Target, a VRR-NUC domain-containing protein from Fengtaivirus: MKEYTDPNPLERDFQAWLIKYAKRRGWLAQKLVSQSANGWPDVLLLRAGRVILIEAKTPLGELSGNQRIRHREILAHGGEVYCFNHDDRVAVMRLLH

Starting antibody Fv: VH: DVQLKQSGPGLVQPSQSLSITCTVSGFSDSEIPVHWVRQSPGKGLEWLGVIGEKKSKLYNAAFISRLTISKDNSKSQVFFKMNSLQANDTGIYYCGRPTNTFAVKYWGQGTSVTVSS VL: DIQMTQTTSSLSASLGDRVTISCRASQDESRRLNWYQQKPDGTVKLLIYYTHILLSGVPSRFSGSGSGTDYSLTISNLEQEDIATYFCQQGSELQLTFGGGTKLEIK

The predicted pose of the binder on its target:
């Protein structure tokens, strides 16, 4: 259930950290600002042919129907997709090293 | 460090109620969901329910008639109560907290519950 | 409901062996598949989430793989401390569903 109208400050800080960290590790990092209504994840990461999309969500955020469809499409086209929050920083560092 | 500590009695008479308190520490956001899972000899790990933001709840349909999950955010405590216990409710009961929606990273130590016949 | 199947309920292996534990989901999990270790004393911990991502403190001899409906957990160079029951769990829905578990024993 999506209860909160604005992102948690920790979630907003996580997105900023994610983009900065990914860029330091050689990734093209792009926030997908206007695409969330169409089920696209929040952040696109691209490096050497590897495509990763990250949904920056709180732990209560179930994926919408559009998000689930989009996640399946990304995987079917050889991309990777993850739903992470601020507690996943170590996992992100391992994934993006 | 996030820790979940469980308290509650381990021996329960048939038809009585089980109450477990899960105290969450080391995390600043009390709106994080807490799941309840048990393990019994016959059924392995079995999800019982979850309580999340604004006290929203979802229960396993098999337990909805006798299970109540509630919380006190000011004390970072989640309460589990299950009524009308029978011998097949014997098992280990866990509270758990995810780092994302569906992976449970942090587990309580477990409460071993025996329903004597 | 999503059903998780671990067809091997018990497995015996020797120290140093490579062990693979299988898990099948009743529907496509989109790689949102998690693995847990339950020690004999009842302690449970998350080992792997999103199919292949190891949690901090999990030895590198553990690895996960799979996609769609078929997933596996591999333990290389089996050690005594790996005696445990291993559960897969779908991460696609809020209602958690676990596999039946695979109990690993050392010969």
């Amino acid at each position: 259930m999506k209860e909160y109208t604005d992102p948690n400050p920790l979630e907003r800080d996580f997105q900023a950290w994610l983009i900065k960290y990914a860029k330091r590790r050689g990734w093209l990092a792009q926030k997908l600002v206007s695409q969330s209504a169409n089920g696209w994840p929040d952040v696109l990461l691209l490096r050497a042919g590897r495509v990763i999309l990250i949904e920056a969500k709180t732990p209560l955020g179930e994926l919408s129907g559009n998000q689930r469809i989009r996640h399946r499409e990304i995987l079917a086209h050889g991309g990777e997709v993850y739903c992470f929050n601020h507690d996943d920083r170590v996992a992100v560092m391992r994934l993006l090293h | 460090d996030v820790q979940l500590k469980q308290s509650g009695p381990g021996l329960v008479q048939p038809s009585q109620s089980l109450s477990i308190t899960c105290t969450v520490s080391g995390f600043s956001d009390s709106e994080i969901p807490v799941h309840w899972v048990r393990q019994s000899p016959g059924k392995g790990l079995e999800w019982l329910g979850v309580i999340g933001e604004k006290k929203s709840k979802l229960y396993n349909a098999a337990f909805i008639s006798r299970l109540t999950i509630s919380k006190d955010n000011s004390k970072s405590q989640v309460f589990f109560k299950m009524n009308s216990l029978q011998a097949n409710d014997t098992g280990i009961y866990y509270c758990g907290r995810p780092t994302n929606t569906f992976a449970v990273k942090y587990w309580g130590q477990g409460t071993s519950v025996t329903v004597s016949s | 409901d999503i059903q998780m199947t671990q067809t091997t309920s018990s497995l015996s292996a020797s120290l140093g062996d490579r062990v693979t534990i299988s898990c099948r989901a009743s529907q496509d999990e989109s790689r949102r598949l998690n693995w847990y270790q339950q020690k004999p004393d009842g302690t449970v911990k998350l080992l792997i989430y999103y199919t292949h991502i190891l949690l901090s403190g999990v030895p590198s001899r553990f690895s996960g793989s799979g996609s769609g409906t078929d997933y596996s957990l591999t333990i290389s160079n089996l050690e005594q401390e790996d005696i445990a029951t291993y559960f897969c769990q779908q991460g696609s829905e809020l209602q958690l569903t676990f596999g039946g578990g695979t109990k690993l024993e050392i010969k």

Antibody residues carry H: or L: for the heavy or light chain and are numbered sequentially along each; target residues have no prefix. All structures and binding outcomes here are computed predictions, not measured results.

The site includes a hydrophobic strand, Y82 to F84, covered by L:Y49, L:Y50 and L:I53. Nearby runs the loop from T58 to L63, where H:P33 and H:E53 meet L60 and H:F102 meets E62. Polar contacts include a salt bridge from H:R97 to D87 and light-chain hydrogen bonds to R68, D88 and R94. The starting antibody is the current lead until a design improves on it.

## Design 1

L:R32Y + L:S92E changes two neighbors of R68. L:R32 holds a like charge near it, and L:S92 hydrogen-bonds to it through the backbone.

The pair is strongly disfavored by the calculation, and no reliable binding mode emerges. Removing a positive charge and adding a negative one looks sensible beside an arginine, so shape may matter more here than simple charge matching.

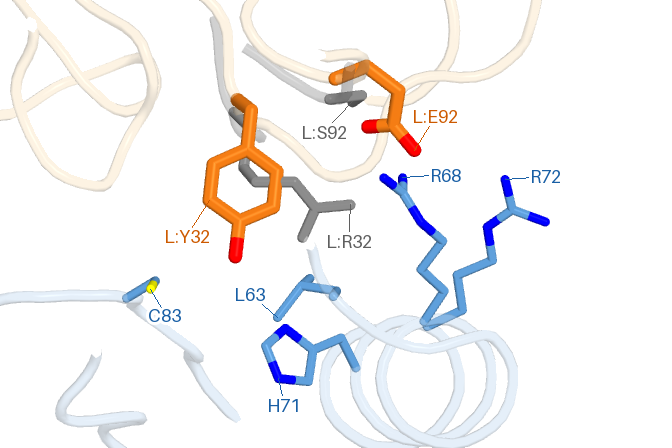
L:R32Y + L:S92E is overlaid on the lead's pose near R68 and H71, with old side chains gray, new ones orange and target residues blue. Throughout, dashed lines are the polar contacts of just the one model drawn; the text follows the consensus of the predictions, so the two can differ.

## Design 2

H:I32M + H:T101N + L:R32W alters two heavy-chain residues without steady target contacts and puts tryptophan in place of the arginine near R68.

This design is predicted to bind much worse and cannot be placed with confidence. A rigid ring may fit poorly where flexible arginine sits, though the heavy-chain swaps could also contribute.

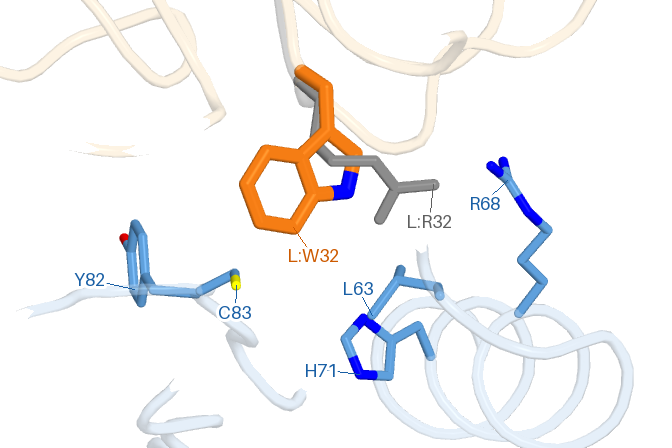
L:R32W is overlaid on the lead's pose among L63, R68 and H71.

## Design 3

H:N100M + L:S30I makes two polar positions hydrophobic. H:N100, in CDR-H3, brushes P59, C83, N85 and D88, while L:S30, in CDR-L1, grazes R72 and L75.

The swaps are expected to reduce affinity sharply. The modelled complex is too uncertain to show why, but adding nonpolar surface near a target does not guarantee good packing.

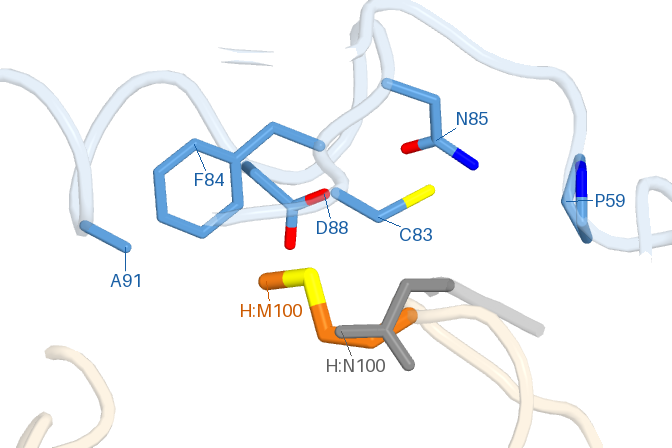
H:N100M is overlaid on the lead's pose near P59, C83 and N85.

## Design 4

In H:T99D + L:Y50A + L:S56T, the best-connected residue is L:Y50, which lies against Y82, C83 and F84 and hydrogen-bonds to the C83 backbone. H:T99 only skims D87 and D88, as L:S56 does V90 and R94.

Predicted binding is far weaker, with no settled pose. Losing the tyrosine ring is a likely cause, and an aspartate beside two target acids may add repulsion.

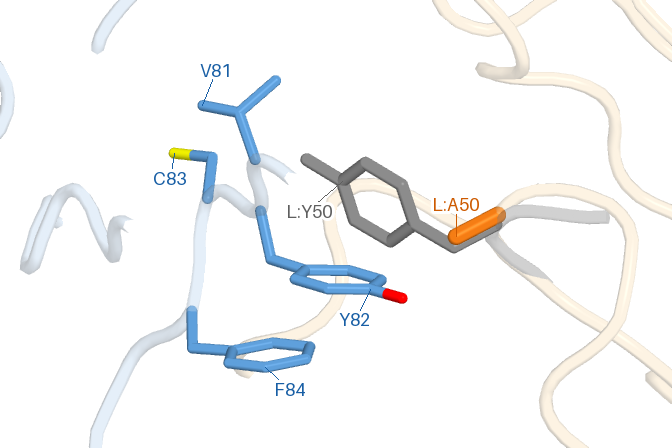
L:Y50A is overlaid on the lead's pose beside Y82, C83 and F84.

## Design 5

H:D29N + L:R32K + L:S56T is a conservative set. H:D29 has no steady target partner, L:R32 sits near R68, and L:S56 lightly touches V90 and R94.

The design is predicted to bind more weakly than the current lead. L:K32 forms a hydrogen bond to H71, and L:T56 grazes only V90. These contacts do not explain the decline.

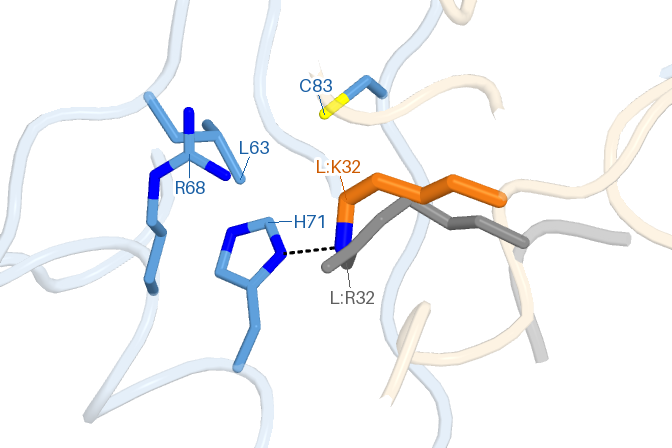
L:R32K is shown with L63, R68, H71 and C83.

## Design 6

H:D29L + L:S30D + L:I53L spans three loops. H:D29 lacks a steady contact, L:S30 brushes R72 and L75, and L:I53 rests on Y82, F84 and A91.

The calculation disfavors the combination. L:D30 gains a salt bridge to R72 and packs against both R72 and L75. However, L:L53 keeps only Y82 and F84, and L:Y49 loses its packing with F84. The lost packing may outweigh the new charge pair, but no swap can be singled out.

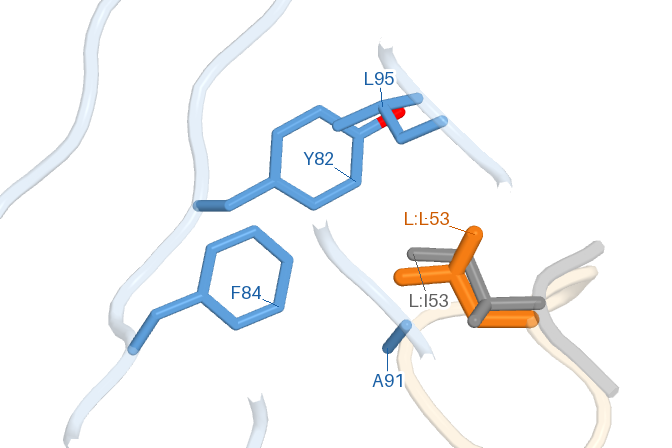
L:I53L is shown with Y82, F84, A91 and L95.

## Design 7

H:G52V + L:S30I + L:S56T introduces three beta-branched side chains. H:G52, in CDR-H2, makes no steady contact, while the serines lie at the rim, L:S30 by R72 and L75 and L:S56 by V90 and R94.

The result is predicted to bind far worse, and its placement is unreliable. Glycine permits backbone shapes that valine resists, so a distorted loop is one possibility.

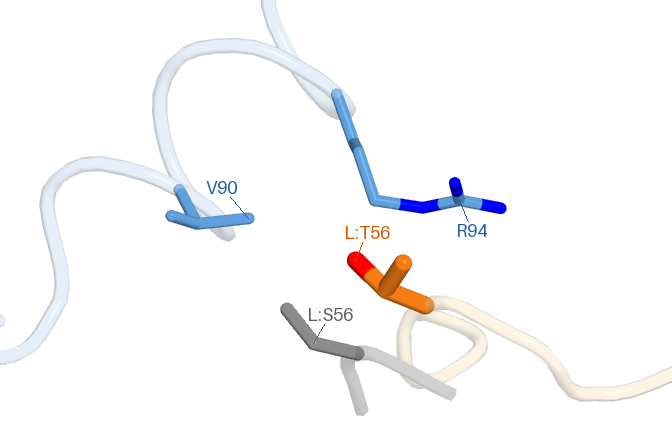
L:S56T is shown beside V90 and R94.

## Design 8

H:I32F + L:S30Y + L:Y49D reaches into the framework, where L:Y49 contacts F84 and A91 and hydrogen-bonds to D88. H:I32 has no steady partner, and L:S30 just reaches R72 and L75.

A large drop in affinity is expected, with no dependable structure to inspect. Aspartate probably gives up the tyrosine's packing while bringing a like charge toward D88.

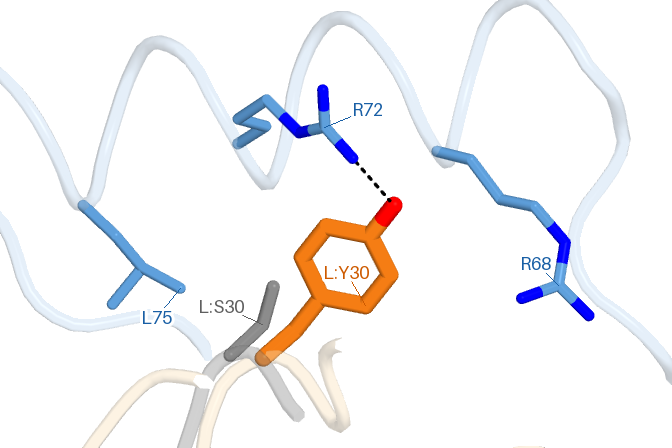
L:S30Y is shown with R68, R72 and L75.

## Design 9

H:R97L + H:T101D makes CDR-H3 more negative. H:R97 forms the salt bridge with D87, whereas H:T101 has no consistent target contact.

This pair is heavily disfavored by the calculation, leaving the pose unresolved. Leucine cannot form the bridge, and added negative charge may suit a surface bearing D87 and D88 poorly.

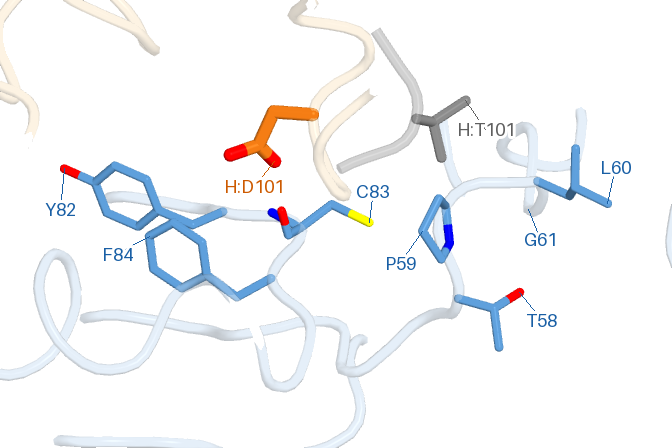
H:T101D is overlaid on the lead's pose near P59, G61 and C83.

## Design 10

H:F27Q + L:E93Q puts glutamine at two peripheral positions. H:F27 grazes D87, and L:E93 brushes E62 and R68.

The design is predicted to bind worse. H:Q27 has no steady contact and L:Q93 skims only E62, although L:R32 gains a hydrogen bond to H71. Such small shifts offer no clear explanation; the phenylalanine may help support its own loop.

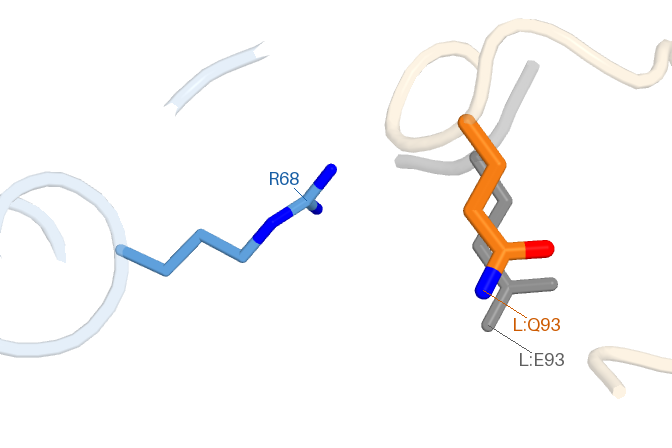
L:E93Q is shown beside R68.

## Design 11

H:E31D + H:E53Y + H:N100P changes each heavy-chain CDR. H:E31 grazes L60, H:E53 rests against it, and H:N100 loosely touches P59, C83, N85 and D88.

This design is predicted to bind more tightly and becomes the current lead, with all three swaps carried forward. H:P100 nestles against K57, T58, P59, C83, F84 and N85, H:Y53 lies on P59, and H:D31 has no steady contact. Elsewhere, H:P98 gains packing with P59, and L:L94 with L60.

Proline may hold CDR-H3 in a shape that fits between the target's loop and strand, and aromatic rings such as tyrosine's often pair well with a proline like P59. The credit belongs to the set, since no swap is tested alone.

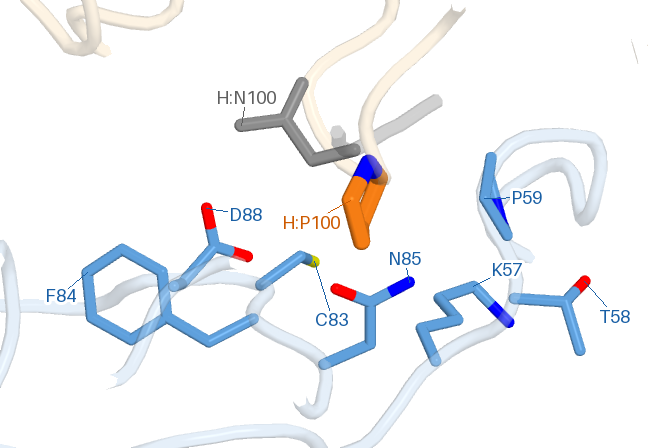
H:N100P is shown among K57, T58, P59, C83, F84 and N85.

## Design 12

Next comes H:T101V + L:R32Y. In the current lead, H:T101 lightly touches C83 and L:R32 leans on L63.

The swaps are expected to reduce affinity greatly, and no trustworthy pose results. A ring at L:32 again accompanies a steep decline, suggesting a poor fit, though losing the threonine hydroxyl could matter too.

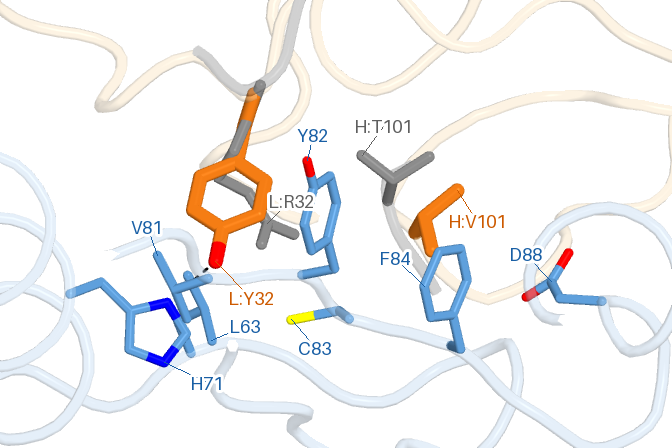
H:T101V + L:R32Y is shown with L63, H71, Y82 and C83.

## Design 13

H:T99S + L:R31Q + L:R32Y trims a threonine that grazes P59 and replaces two CDR-L1 arginines. L:R31 brushes L75, and L:R32 lies against L63.

The calculation strongly disfavors this design and cannot place it reliably. L:R32Y has now fared badly with three different sets of partners, making it the common suspect.

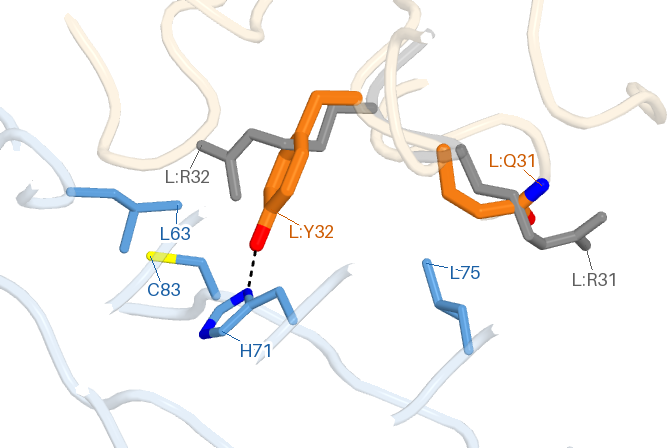
L:R31Q + L:R32Y is shown with L63, H71 and L75.

## Design 14

L:I53E + L:E93N adds an acid to CDR-L2 and removes one from CDR-L3. L:I53 covers Y82 and F84, while L:E93 only skims E62.

The pair is predicted to bind much more weakly, without a well-defined complex. Burying a carboxylate against two aromatic rings would cost hydration with little in return, which is the likeliest reason.

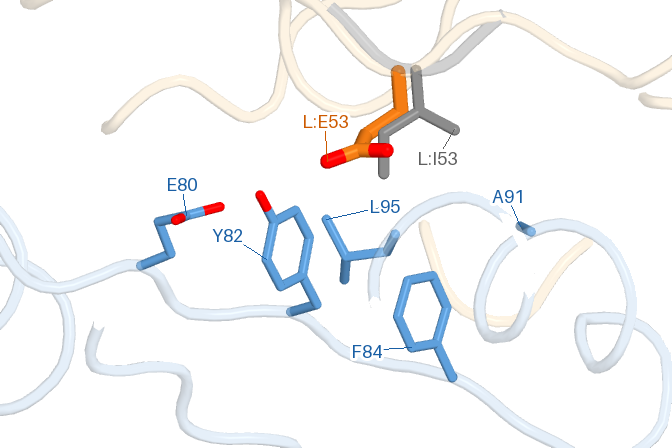
L:I53E is overlaid on the lead's pose near E80, Y82 and F84.

## Design 15

H:V50W + L:Y50W + L:H52Q introduces two tryptophans and a glutamine. H:V50 grazes L60, and L:H52 hydrogen-bonds to Y82. L:Y50 sits against Y82 and C83 and hydrogen-bonds to the C83 backbone.

Predicted binding is far worse, and the new contacts are uncertain. The larger rings may crowd the interface, while the light-chain swaps put both hydrogen bonds to the strand at risk.

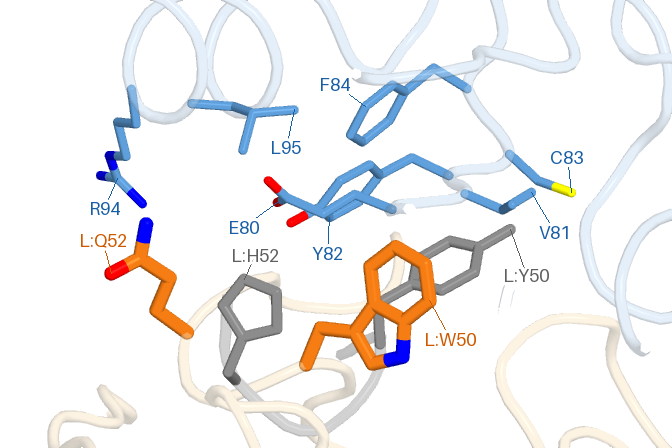
L:Y50W + L:H52Q is shown with Y82, C83 and F84.

## Design 16

H:T101S + L:I53L makes two subtle changes of shape. H:T101 brushes C83, and L:I53 rests on Y82 and F84.

The pair is expected to enhance affinity, and both swaps join the current lead. H:S101 and L:L53 keep their predecessors' contacts, while L:R32 gains a hydrogen bond to H71 and H:P100 loses its packing with P59.

Slightly less bulk in CDR-H3 may let the interface settle. L:I53L also appears in the disfavored design 6, so any benefit from it may depend on context or be masked there by other swaps.

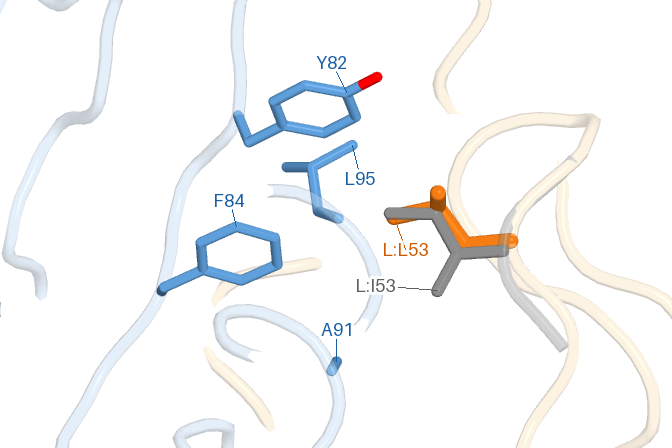
L:I53L is shown beside Y82, F84, A91 and L95.

## Design 17

H:P98S + H:F102R makes two CDR-H3 residues polar. H:P98 lies against P59, and H:F102 covers L60, G61 and E62.

This design is predicted to bind much worse. H:S98 has no steady contact, and H:R102 hydrogen-bonds to the G61 backbone. H:P33 gains packing with L60, while D87 gains a salt bridge from H:K105 and a hydrogen bond from H:Y106.

Meanwhile, H:D29 loses a hydrogen bond to H86, H:Y53 leaves P59 and H:P100 leaves K57. The new, mostly polar contacts apparently cannot replace close packing along the target loop.

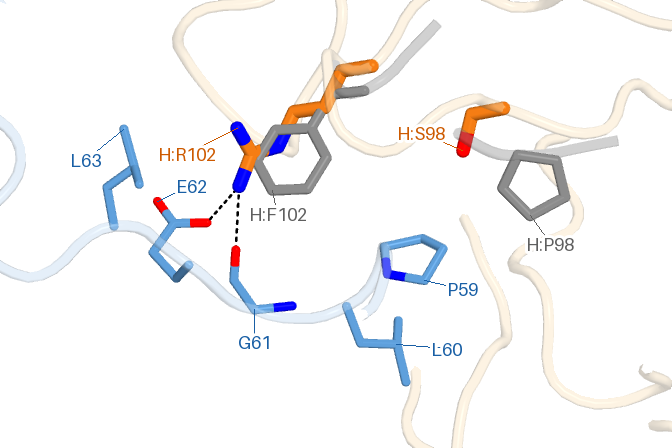
H:P98S + H:F102R is shown with P59, L60, G61 and E62.

## The resulting antibody

The best overall is design 16, which carries H:E31D + H:E53Y + H:N100P + H:T101S + L:I53L and is predicted to bind far more tightly than the start.

Its sequences: VH: DVQLKQSGPGLVQPSQSLSITCTVSGFSDSDIPVHWVRQSPGKGLEWLGVIGYKKSKLYNAAFISRLTISKDNSKSQVFFKMNSLQANDTGIYYCGRPTPSFAVKYWGQGTSVTVSS VL: DIQMTQTTSSLSASLGDRVTISCRASQDESRRLNWYQQKPDGTVKLLIYYTHLLLSGVPSRFSGSGSGTDYSLTISNLEQEDIATYFCQQGSELQLTFGGGTKLEIK

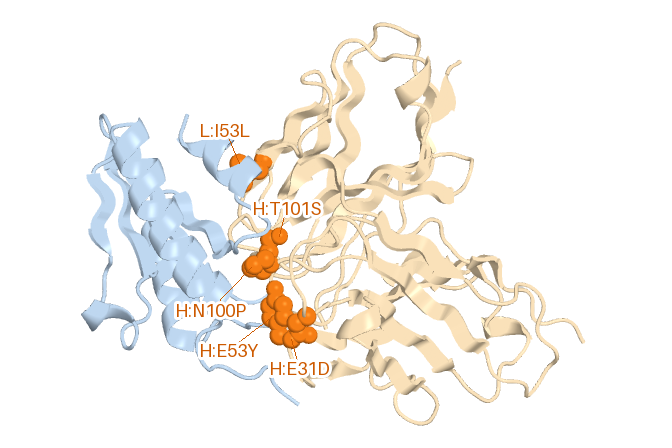
The whole final complex shows the target in pale blue, the antibody in pale orange and the changed side chains as orange spheres.

The predictions favor close, largely nonpolar packing on two neighboring surfaces. Around the target loop, they favor aromatic H:Y53 and H:F102 with prolines at H:98 and H:100, the latter bridging to C83, F84 and N85. Small, polar serine suits H:101. On the strand, they favor tyrosines at L:49 and L:50, which both pack and hydrogen-bond, alongside a hydrogen-bonding L:H52 and an aliphatic residue at L:53.

Around this core, the preferred model pairs H:R97 with D87 and L:D28 with R72, and keeps L:R32 hydrogen-bonded to H71 despite nearby R68. The calculations argue against rings at L:32, acids at L:49 or L:53, shrinking or enlarging L:Y50, removing the H:R97 charge, and trading CDR-H3 packing for polar contacts. Because every design combines swaps, each of these single-position preferences remains an inference.